Client: The target is an FHA domain-containing protein from unclassified Acidobacteriota.

Target sequence: MVPSGAEDSTVKATSFGRNLRLPAGKRVSLYVASGPEKGRTHVCKQPLVAIGRGNVDLVLEDPQVSQSHCVVEIMGERILLRDLGSTNGTYVNGRPVREVALEHMSEFRVGDHTIVLLVSPSEAPG

Starting minibinder: NSPEEEETRRFVEFAENVVEVIEMIIEEAGGHPSEEDLEIIMKWLGVAKDYAKDVLESKRRRAAQ

Predicted structure:
Amino acid sequence: MVPSGAEDSTVKATSFGRNLRLPAGKRVSLYVASGPEKGRTHVCKQPLVAIGRGNVDLVLEDPQVSQSHCVVEIMGERILLRDLGSTNGTYVNGRPVREVALEHMSEFRVGDHTIVLLVSPSEAPG
Amino acid sequence: NSPEEEETRRFVEFAENVVEVIEMIIEEAGGHPSEEDLEIIMKWLGVAKDYAKDVLESKRRRAAQ
């Protein structure tokens, strides 16, 4: 893909707010609150986090979950959940979503799993 | 925007995010990605391929109607 204009890669990231980065001084985690993987916590080490049944960051053992089901995109303080064309959908408050902003304690459902986004202060260095 | 235009926008935004992650990995490695780095890159290329396949199938379904 070639963006419009020669200088657009840097400007495009700034203009669209798509600068992927973990929020300073905070930890973003995905907690599996129900389902076969209940009790797991995935600490996000990267600002793009794939969720699915396949080769992804948070693997859910669930036949209702697509191989590459959805993604959490972290752009500093702004966190977005995006469905990646999943067969059975990604749900927030019982409704299917294509993309939606997440906040601390936001819940979403993927197959038979409920996942909670947690944003907490980072531990002091060391 | 139409449903088709929104589908395209969502895919393009995701694909651009994948490119950004891959660039960050390569830059952090100083142009010399490790085996672990390559596995992460392969993961994201796989995720992007799966999503692109879904979008492509959707476009073909509409064109056949």
């Amino acid at each position: 893909m070639v963006p419009s204009g020669a200088e657009d890669s840097t400007v495009k990231a700034t203009s669209f707010g798509r600068n992927l980065r973990l929020p300073a001084g905070k930890r973003v985690s995905l907690y599996v609150a129900s389902g076969p993987e209940k009790g797991r916590t995935h600490v996000c080490k990267q600002p793009l986090v794939a969720i699915g049944r396949g080769n992804v960051d948070l693997v859910l053992e669930d036949p209702q979950v697509s191989q590459s089901h959805c993604v959490v995109e972290i752009m500093g303080e702004r966190i977005l959940l995006r469905d990646l064309g999943s067969t059975n959908g990604t749900y927030v408050n019982g409704r299917p979503v294509r993309e939606v902003a997440l906040e601390h304690m936001s819940e979403f459902r993927v197959g038979d799993h409920t996942i909670v986004l947690l944003v907490s202060p980072s531990e002091a260095p060391g | 925007n139409s449903p088709e235009e929104e589908e395209t926008r969502r895919f393009v935004e995701f694909a651009e995010n994948v490119v950004e992650v891959i660039e960050m990995i390569i830059e952090e490695a100083g142009g010399h990605p490790s085996e672990e780095d390559l596995e992460i890159i392969m993961k994201w290329l796989g995720v992007a391929k799966d999503y692109a396949k879904d979008v492509l199938e959707s476009k073909r379904r509409r064109a056949a109607q």

Consultant: All structures and binding changes here are computed predictions, not measurements.

Client: What is the impact of Y51L on binding strength?

Consultant: Predicted binding falls sharply. Tyr51, on the binder's second helix, rests against target Leu84, and with leucine the complex cannot be placed reliably. That suggests the ring matters.

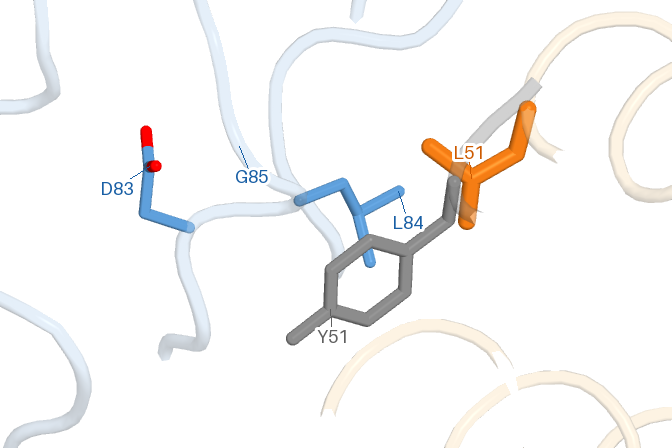
Y51L near target Asp83, Leu84 and Gly85, with the old side chain gray, the new one orange and target residues blue. Dashes in these pictures mark polar contacts in a single prediction; only those that persist from model to model count as bonds in the text.

Client: Is I40E favourable or unfavourable?

Consultant: Favourable, as modelled. Ile40, on the second helix, has no consistent target contact, while glutamate sits near the like charge of target Asp57. Binder Glu20 also gains contact with target Arg18, but the contacts don't clearly explain the improvement. This becomes the working design.

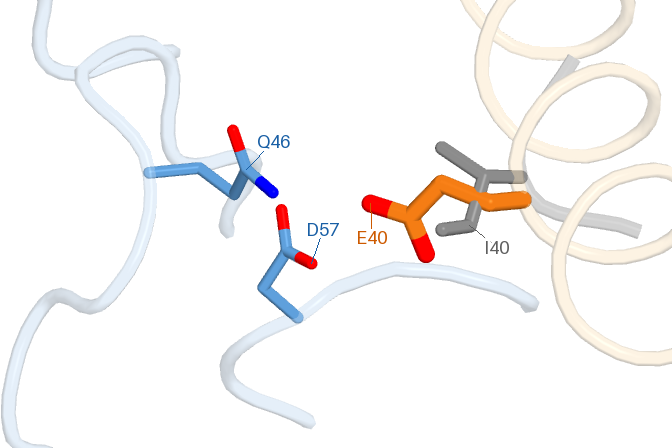
I40E with target Gln46 and Asp57.

Client: Is E16M with Y51K enhancing, neutral or detrimental?

Consultant: Strongly detrimental to predicted affinity. Met16, on the first helix, grazes target Arg18 where glutamate had no stable partner. Lys51 keeps the Leu84 contact and hydrogen-bonds to the backbone of target Ser68 and Leu84, but binder Arg10 and Phe14 lose contacts with target Arg82. Losing the ring is a plausible cause, though the mutations aren't separated.

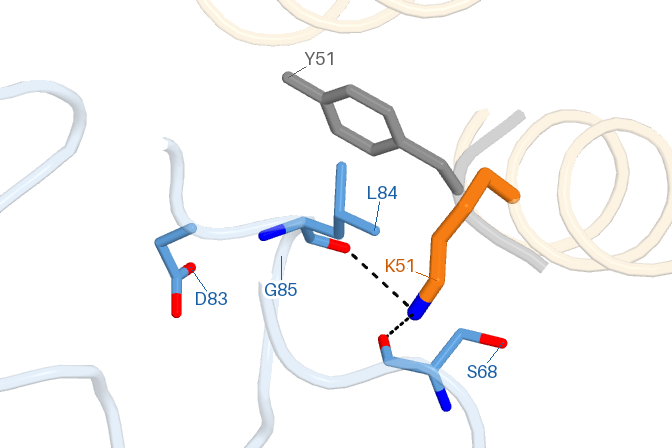
Y51K with target Ser68, Leu84 and Gly85.

Client: What happens to binding with W44M?

Consultant: It likely drops a long way. Trp44, on the second helix, covers the target's strand residues Leu48, Val49, Ala50 and Val71. Methionine only brushes Leu48, Ala50 and Asp57, so this hydrophobic patch seems to need a broad, rigid side chain.

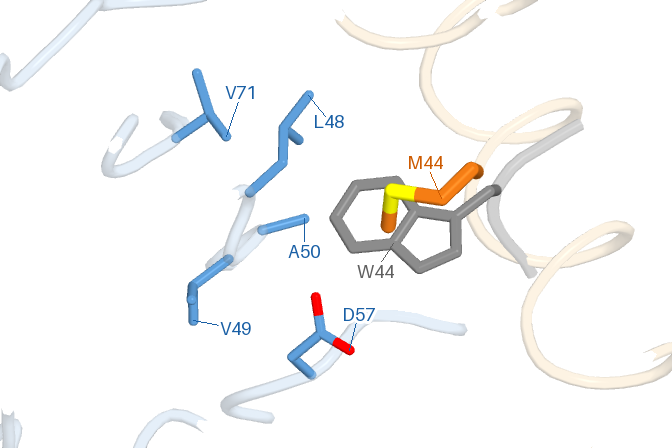
W44M with target Leu48, Val49, Ala50 and Val71.

Client: Would you keep or drop V21L with D54N?

Consultant: Keep it; predicted binding improves. On the first helix, Val21 reaches only target Leu48, while leucine extends to Gln46 and Pro47. On the second, Asn54 retains aspartate's contact with target Gly85 and adds backbone hydrogen bonds to Leu84 and Gly85. Either could help, and both join Glu40 in the working design.

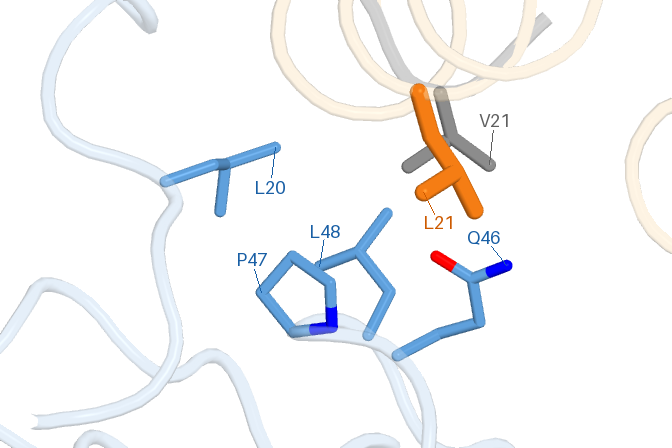
V21L with target Gln46, Pro47 and Leu48.

Client: Would R10V with L21Y mature affinity?

Consultant: No, computed affinity stays about flat. Val10, on the first helix, loses arginine's backbone hydrogen bond to target Arg82, but also its potential repulsion with Arg98, so these may offset. Tyr21 meets the same residues as leucine. The working design stands.

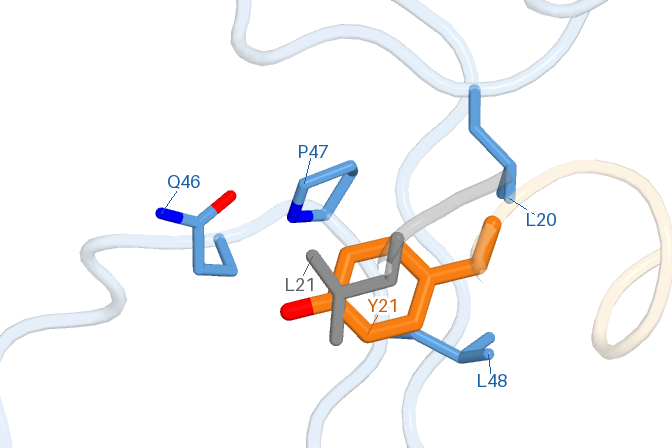
L21Y with target Gln46, Pro47 and Leu48.

Client: How does E40A affect binding strength?

Consultant: It is predicted to be essentially unaffected. Alanine removes the like charge near target Asp57 and makes no lasting contact. The earlier gain may therefore owe more to removing isoleucine than to adding glutamate, which stays.

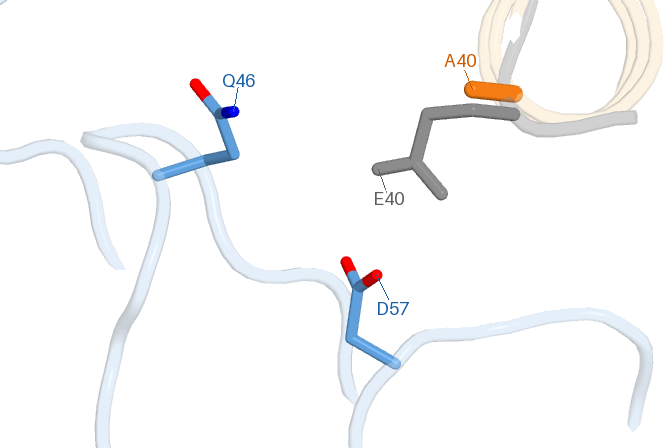
E40A with target Gln46 and Asp57.

Client: Is F14L with E20D favourable or unfavourable?

Consultant: Neither; the prediction looks neutral. Phe14, on the first helix, touches target Val71, Arg82 and Leu84, while leucine keeps only Val71. Asp20 merely skims the target loop where glutamate meets Arg18 and Leu20. Those fuller contacts appear dispensable.

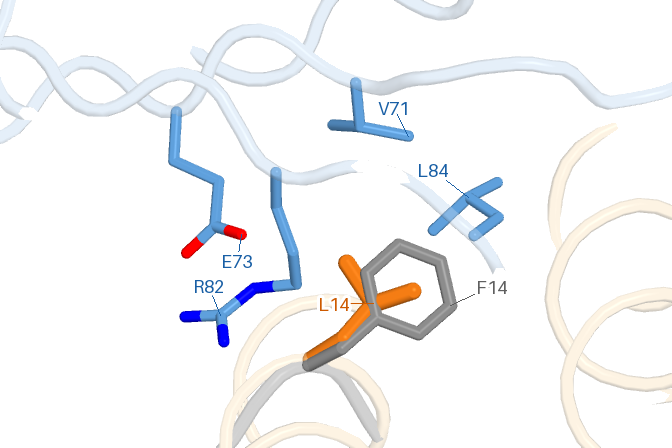
F14L with target Val71, Arg82 and Leu84.

Client: How would you classify E20D with Y51E?

Consultant: Highly detrimental in the prediction. Asp20 keeps target Leu20 but loses Arg18, and Glu51 still touches Leu84. Since E20D was tolerated in the previous design, suspicion falls on replacing an aromatic ring with a charge beside that leucine.

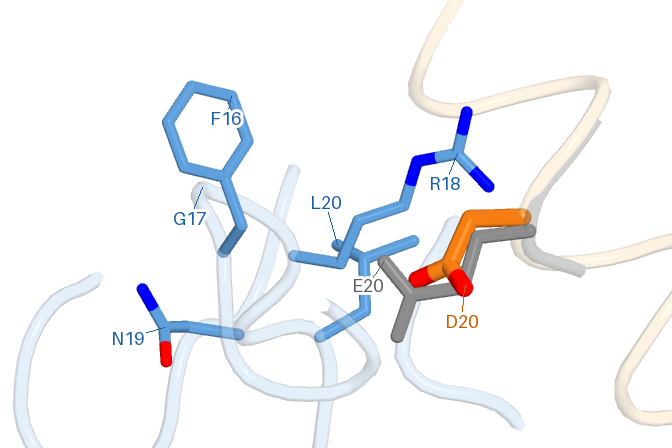
E20D with target Gly17, Arg18 and Leu20.

Client: What happens to binding with E20I?

Consultant: It likely stays put. Isoleucine keeps glutamate's contact with target Leu20 and gives up Arg18, so this position doesn't seem to need an acid.

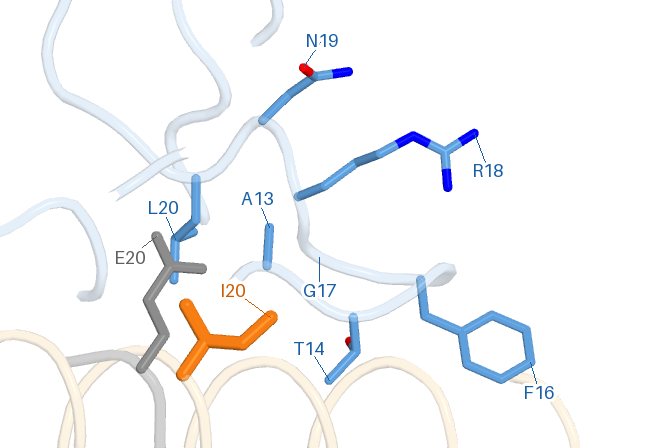
E20I with target Arg18, Asn19 and Leu20.

Client: Would you keep or drop L21F?

Consultant: Either way; modelled binding hardly shifts. Phenylalanine lies against target Gln46, Pro47 and Leu48, just as leucine does. Binder Glu27 gains a salt bridge to target Arg18, while binder Asn17 loses Leu48. With no net benefit, Leu21 remains.

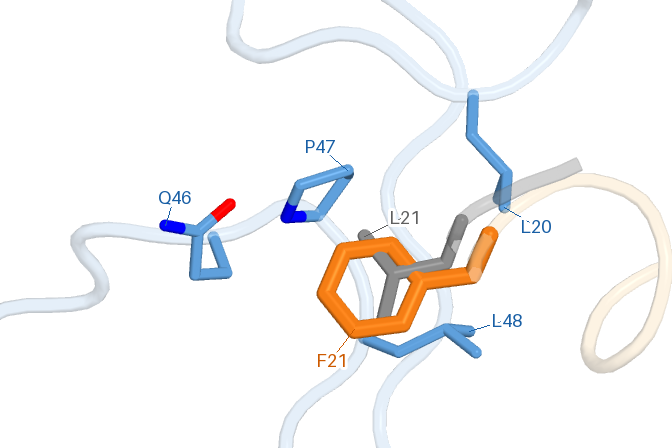
L21F with target Gln46, Pro47 and Leu48.

Client: Would R9P with D50L be affinity-maturing?

Consultant: No, it severely erodes predicted affinity. Pro9 loses arginine's salt bridge to target Glu99 and may distort the first helix, where Arg10 also loses contacts. On the second helix, Leu50 still touches target Ser68 but cannot form aspartate's hydrogen bond. Either mutation could be responsible.

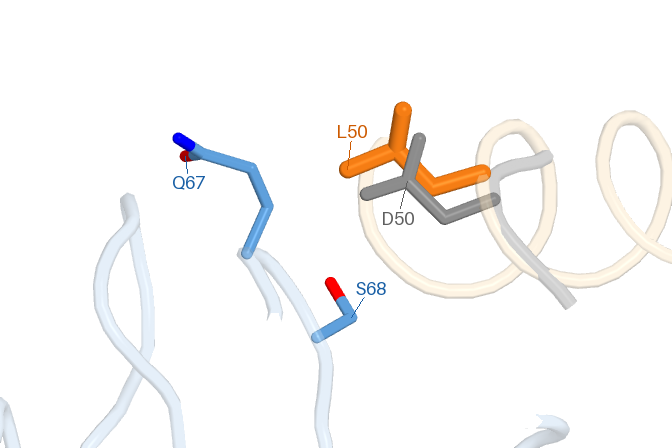
D50L with target Gln67 and Ser68.

Client: What is the impact of E20D with W44F?

Consultant: Computed binding strength is about unchanged. Asp20 trades target Arg18 and Leu20 for Gly17. Phe44 loses Val49 and Val71 but sits firmly against Leu48 and Ala50, which methionine only brushed. A smaller aromatic ring apparently suffices.

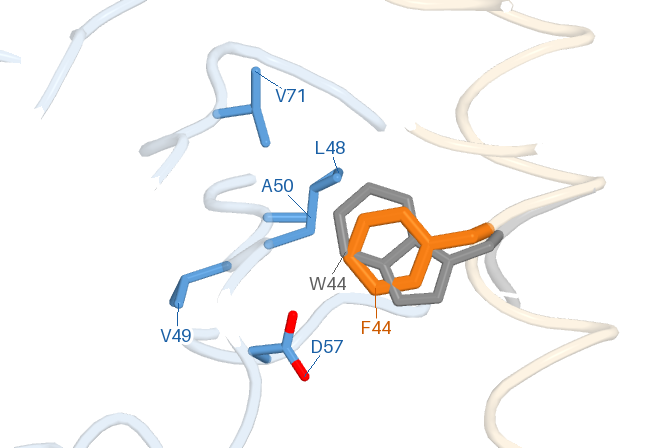
W44F with target Leu48, Val49, Ala50 and Val71.

Client: Is N54L favourable or unfavourable?

Consultant: Neither, as modelled. Leucine stays against target Gly85 but gives up asparagine's backbone hydrogen bonds, so those look optional. The earlier gain may instead reflect Leu21 or the removal of aspartate's charge.

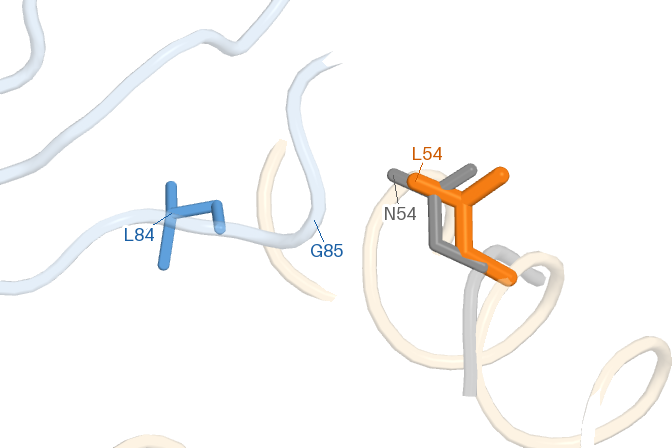
N54L with target Leu84 and Gly85.

Client: Is L21I with V47Y enhancing, neutral or detrimental?

Consultant: Very detrimental to computed affinity. Ile21 trades target Gln46 for Leu20. On the second helix, Val47 touches only target Ser68, while tyrosine also reaches Ala50, Val56 and the Asn55 backbone. However, binder Asp50 loses Ser68 and binder Lys43 loses Val56, suggesting that the bulky ring displaces its neighbours.

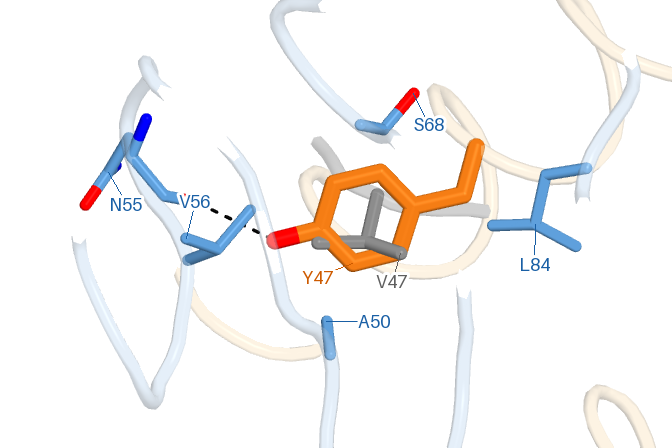
V47Y with target Ala50, Asn55, Val56 and Ser68.

Client: What happens with E16W and N17K?

Consultant: Binding likely holds steady. Glu16 grazes target Phe16, and tryptophan finds no regular partner. Lys17 keeps asparagine's contacts with target Leu20 and Leu48 and turns its hydrogen bond to Glu73 into a salt bridge. Repulsion from nearby target Arg82 may cancel any benefit.

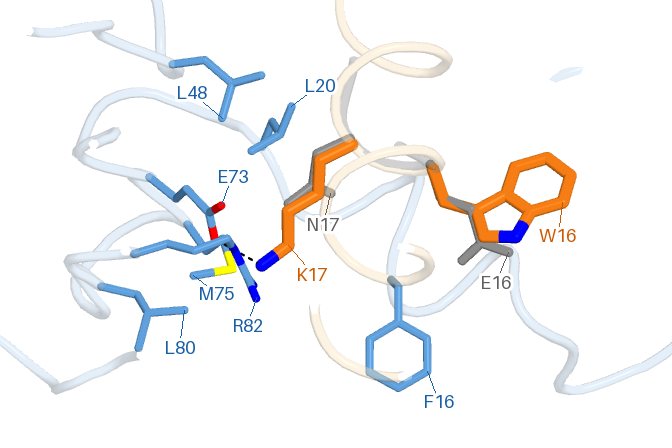
N17K and E16W with target Phe16, Leu20, Leu48, Glu73 and Arg82.

Client: Would you keep or drop L21I with Y51F?

Consultant: Either way; predicted binding is similar, so the working design stands. Ile21 loses target Gln46 but keeps Pro47 and Leu48, which points to V47Y as the earlier problem. Phe51 preserves the contact with target Leu84, suggesting that tyrosine's ring matters more than its hydroxyl.

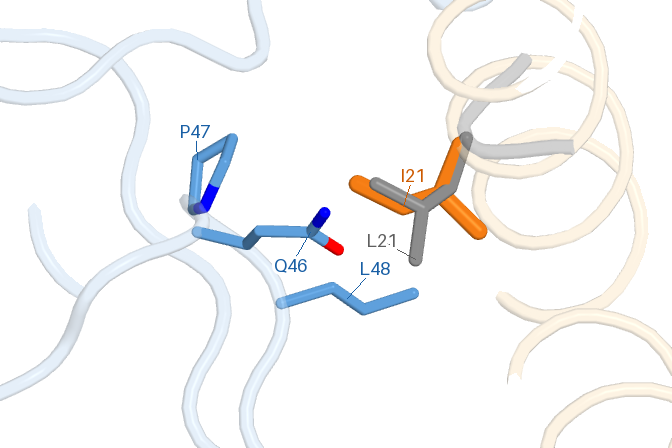
L21I with target Gln46, Pro47 and Leu48.

Client: Would E16V with G46S mature affinity?

Consultant: No, modelled affinity stays level. Val16 meets target Phe16 more fully than glutamate does, while Ser46, on the second helix, loses glycine's faint contact with target Ser68. Both positions seem peripheral.

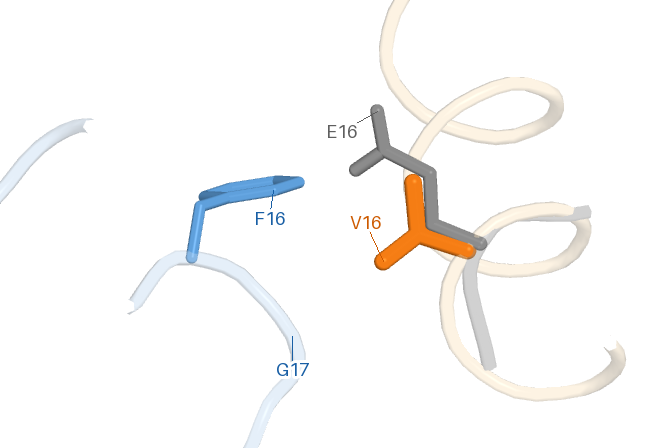
E16V with target Phe16 and Gly17.

Client: How does V12W with K43L affect binding strength?

Consultant: Little change is predicted. Neither valine nor tryptophan at binder position 12 engages the target consistently. Leu43 loses lysine's salt bridge to target Asp57 but keeps Asn55 and Val56, so the charge pair appears expendable.

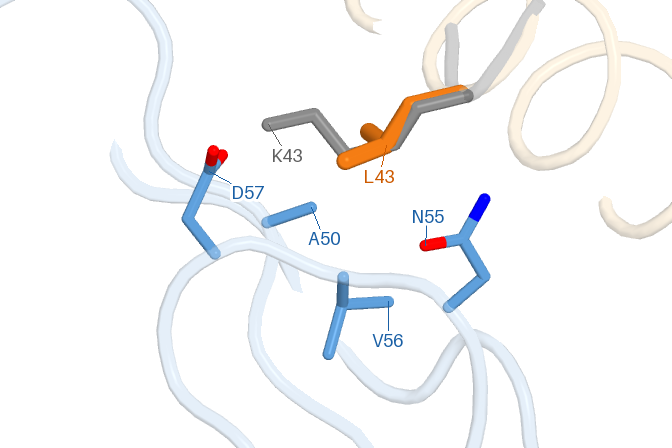
K43L with target Asn55, Val56 and Asp57.

Client: Which design is best overall?

Consultant: The working design carrying V21L, I40E and D54N. Its predicted binding is far better than the starting design's, and its interface is modelled with confidence.

Final sequence: NSPEEEETRRFVEFAENVVELIEMIIEEAGGHPSEEDLEEIMKWLGVAKDYAKNVLESKRRRAAQ

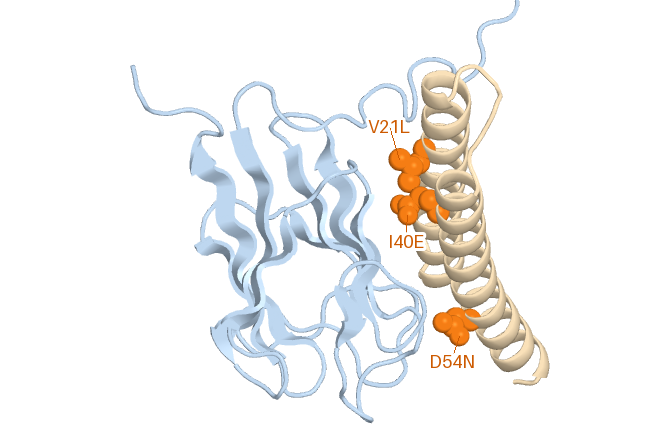
The final complex, with the target pale blue, the binder pale orange and side chains that differ from the start as orange spheres.

Client: What does this target want from a binder?

Consultant: The predictions favour aromatic rings at binder position 44, over target Leu48 and Ala50, and at 51, against target Leu84. Phenylalanine appears adequate at either, whereas every non-aromatic replacement tried belongs to a much poorer design.

They also favour leucine or a comparable or larger hydrophobic side chain at 21, facing target Pro47 and Leu48, and a compact residue at 47, beside target Ser68. Glutamate or alanine looks preferable to isoleucine at 40, and an uncharged residue suits 54, though its own contribution is unresolved. Positions 10, 12, 14, 16, 17, 20, 43 and 46 tolerate some change, mostly seen in paired mutations.

Avoid bulk at 47, and be wary of proline at 9 or losing Asp50's hydrogen bond to target Ser68, although those last two changes appear only together.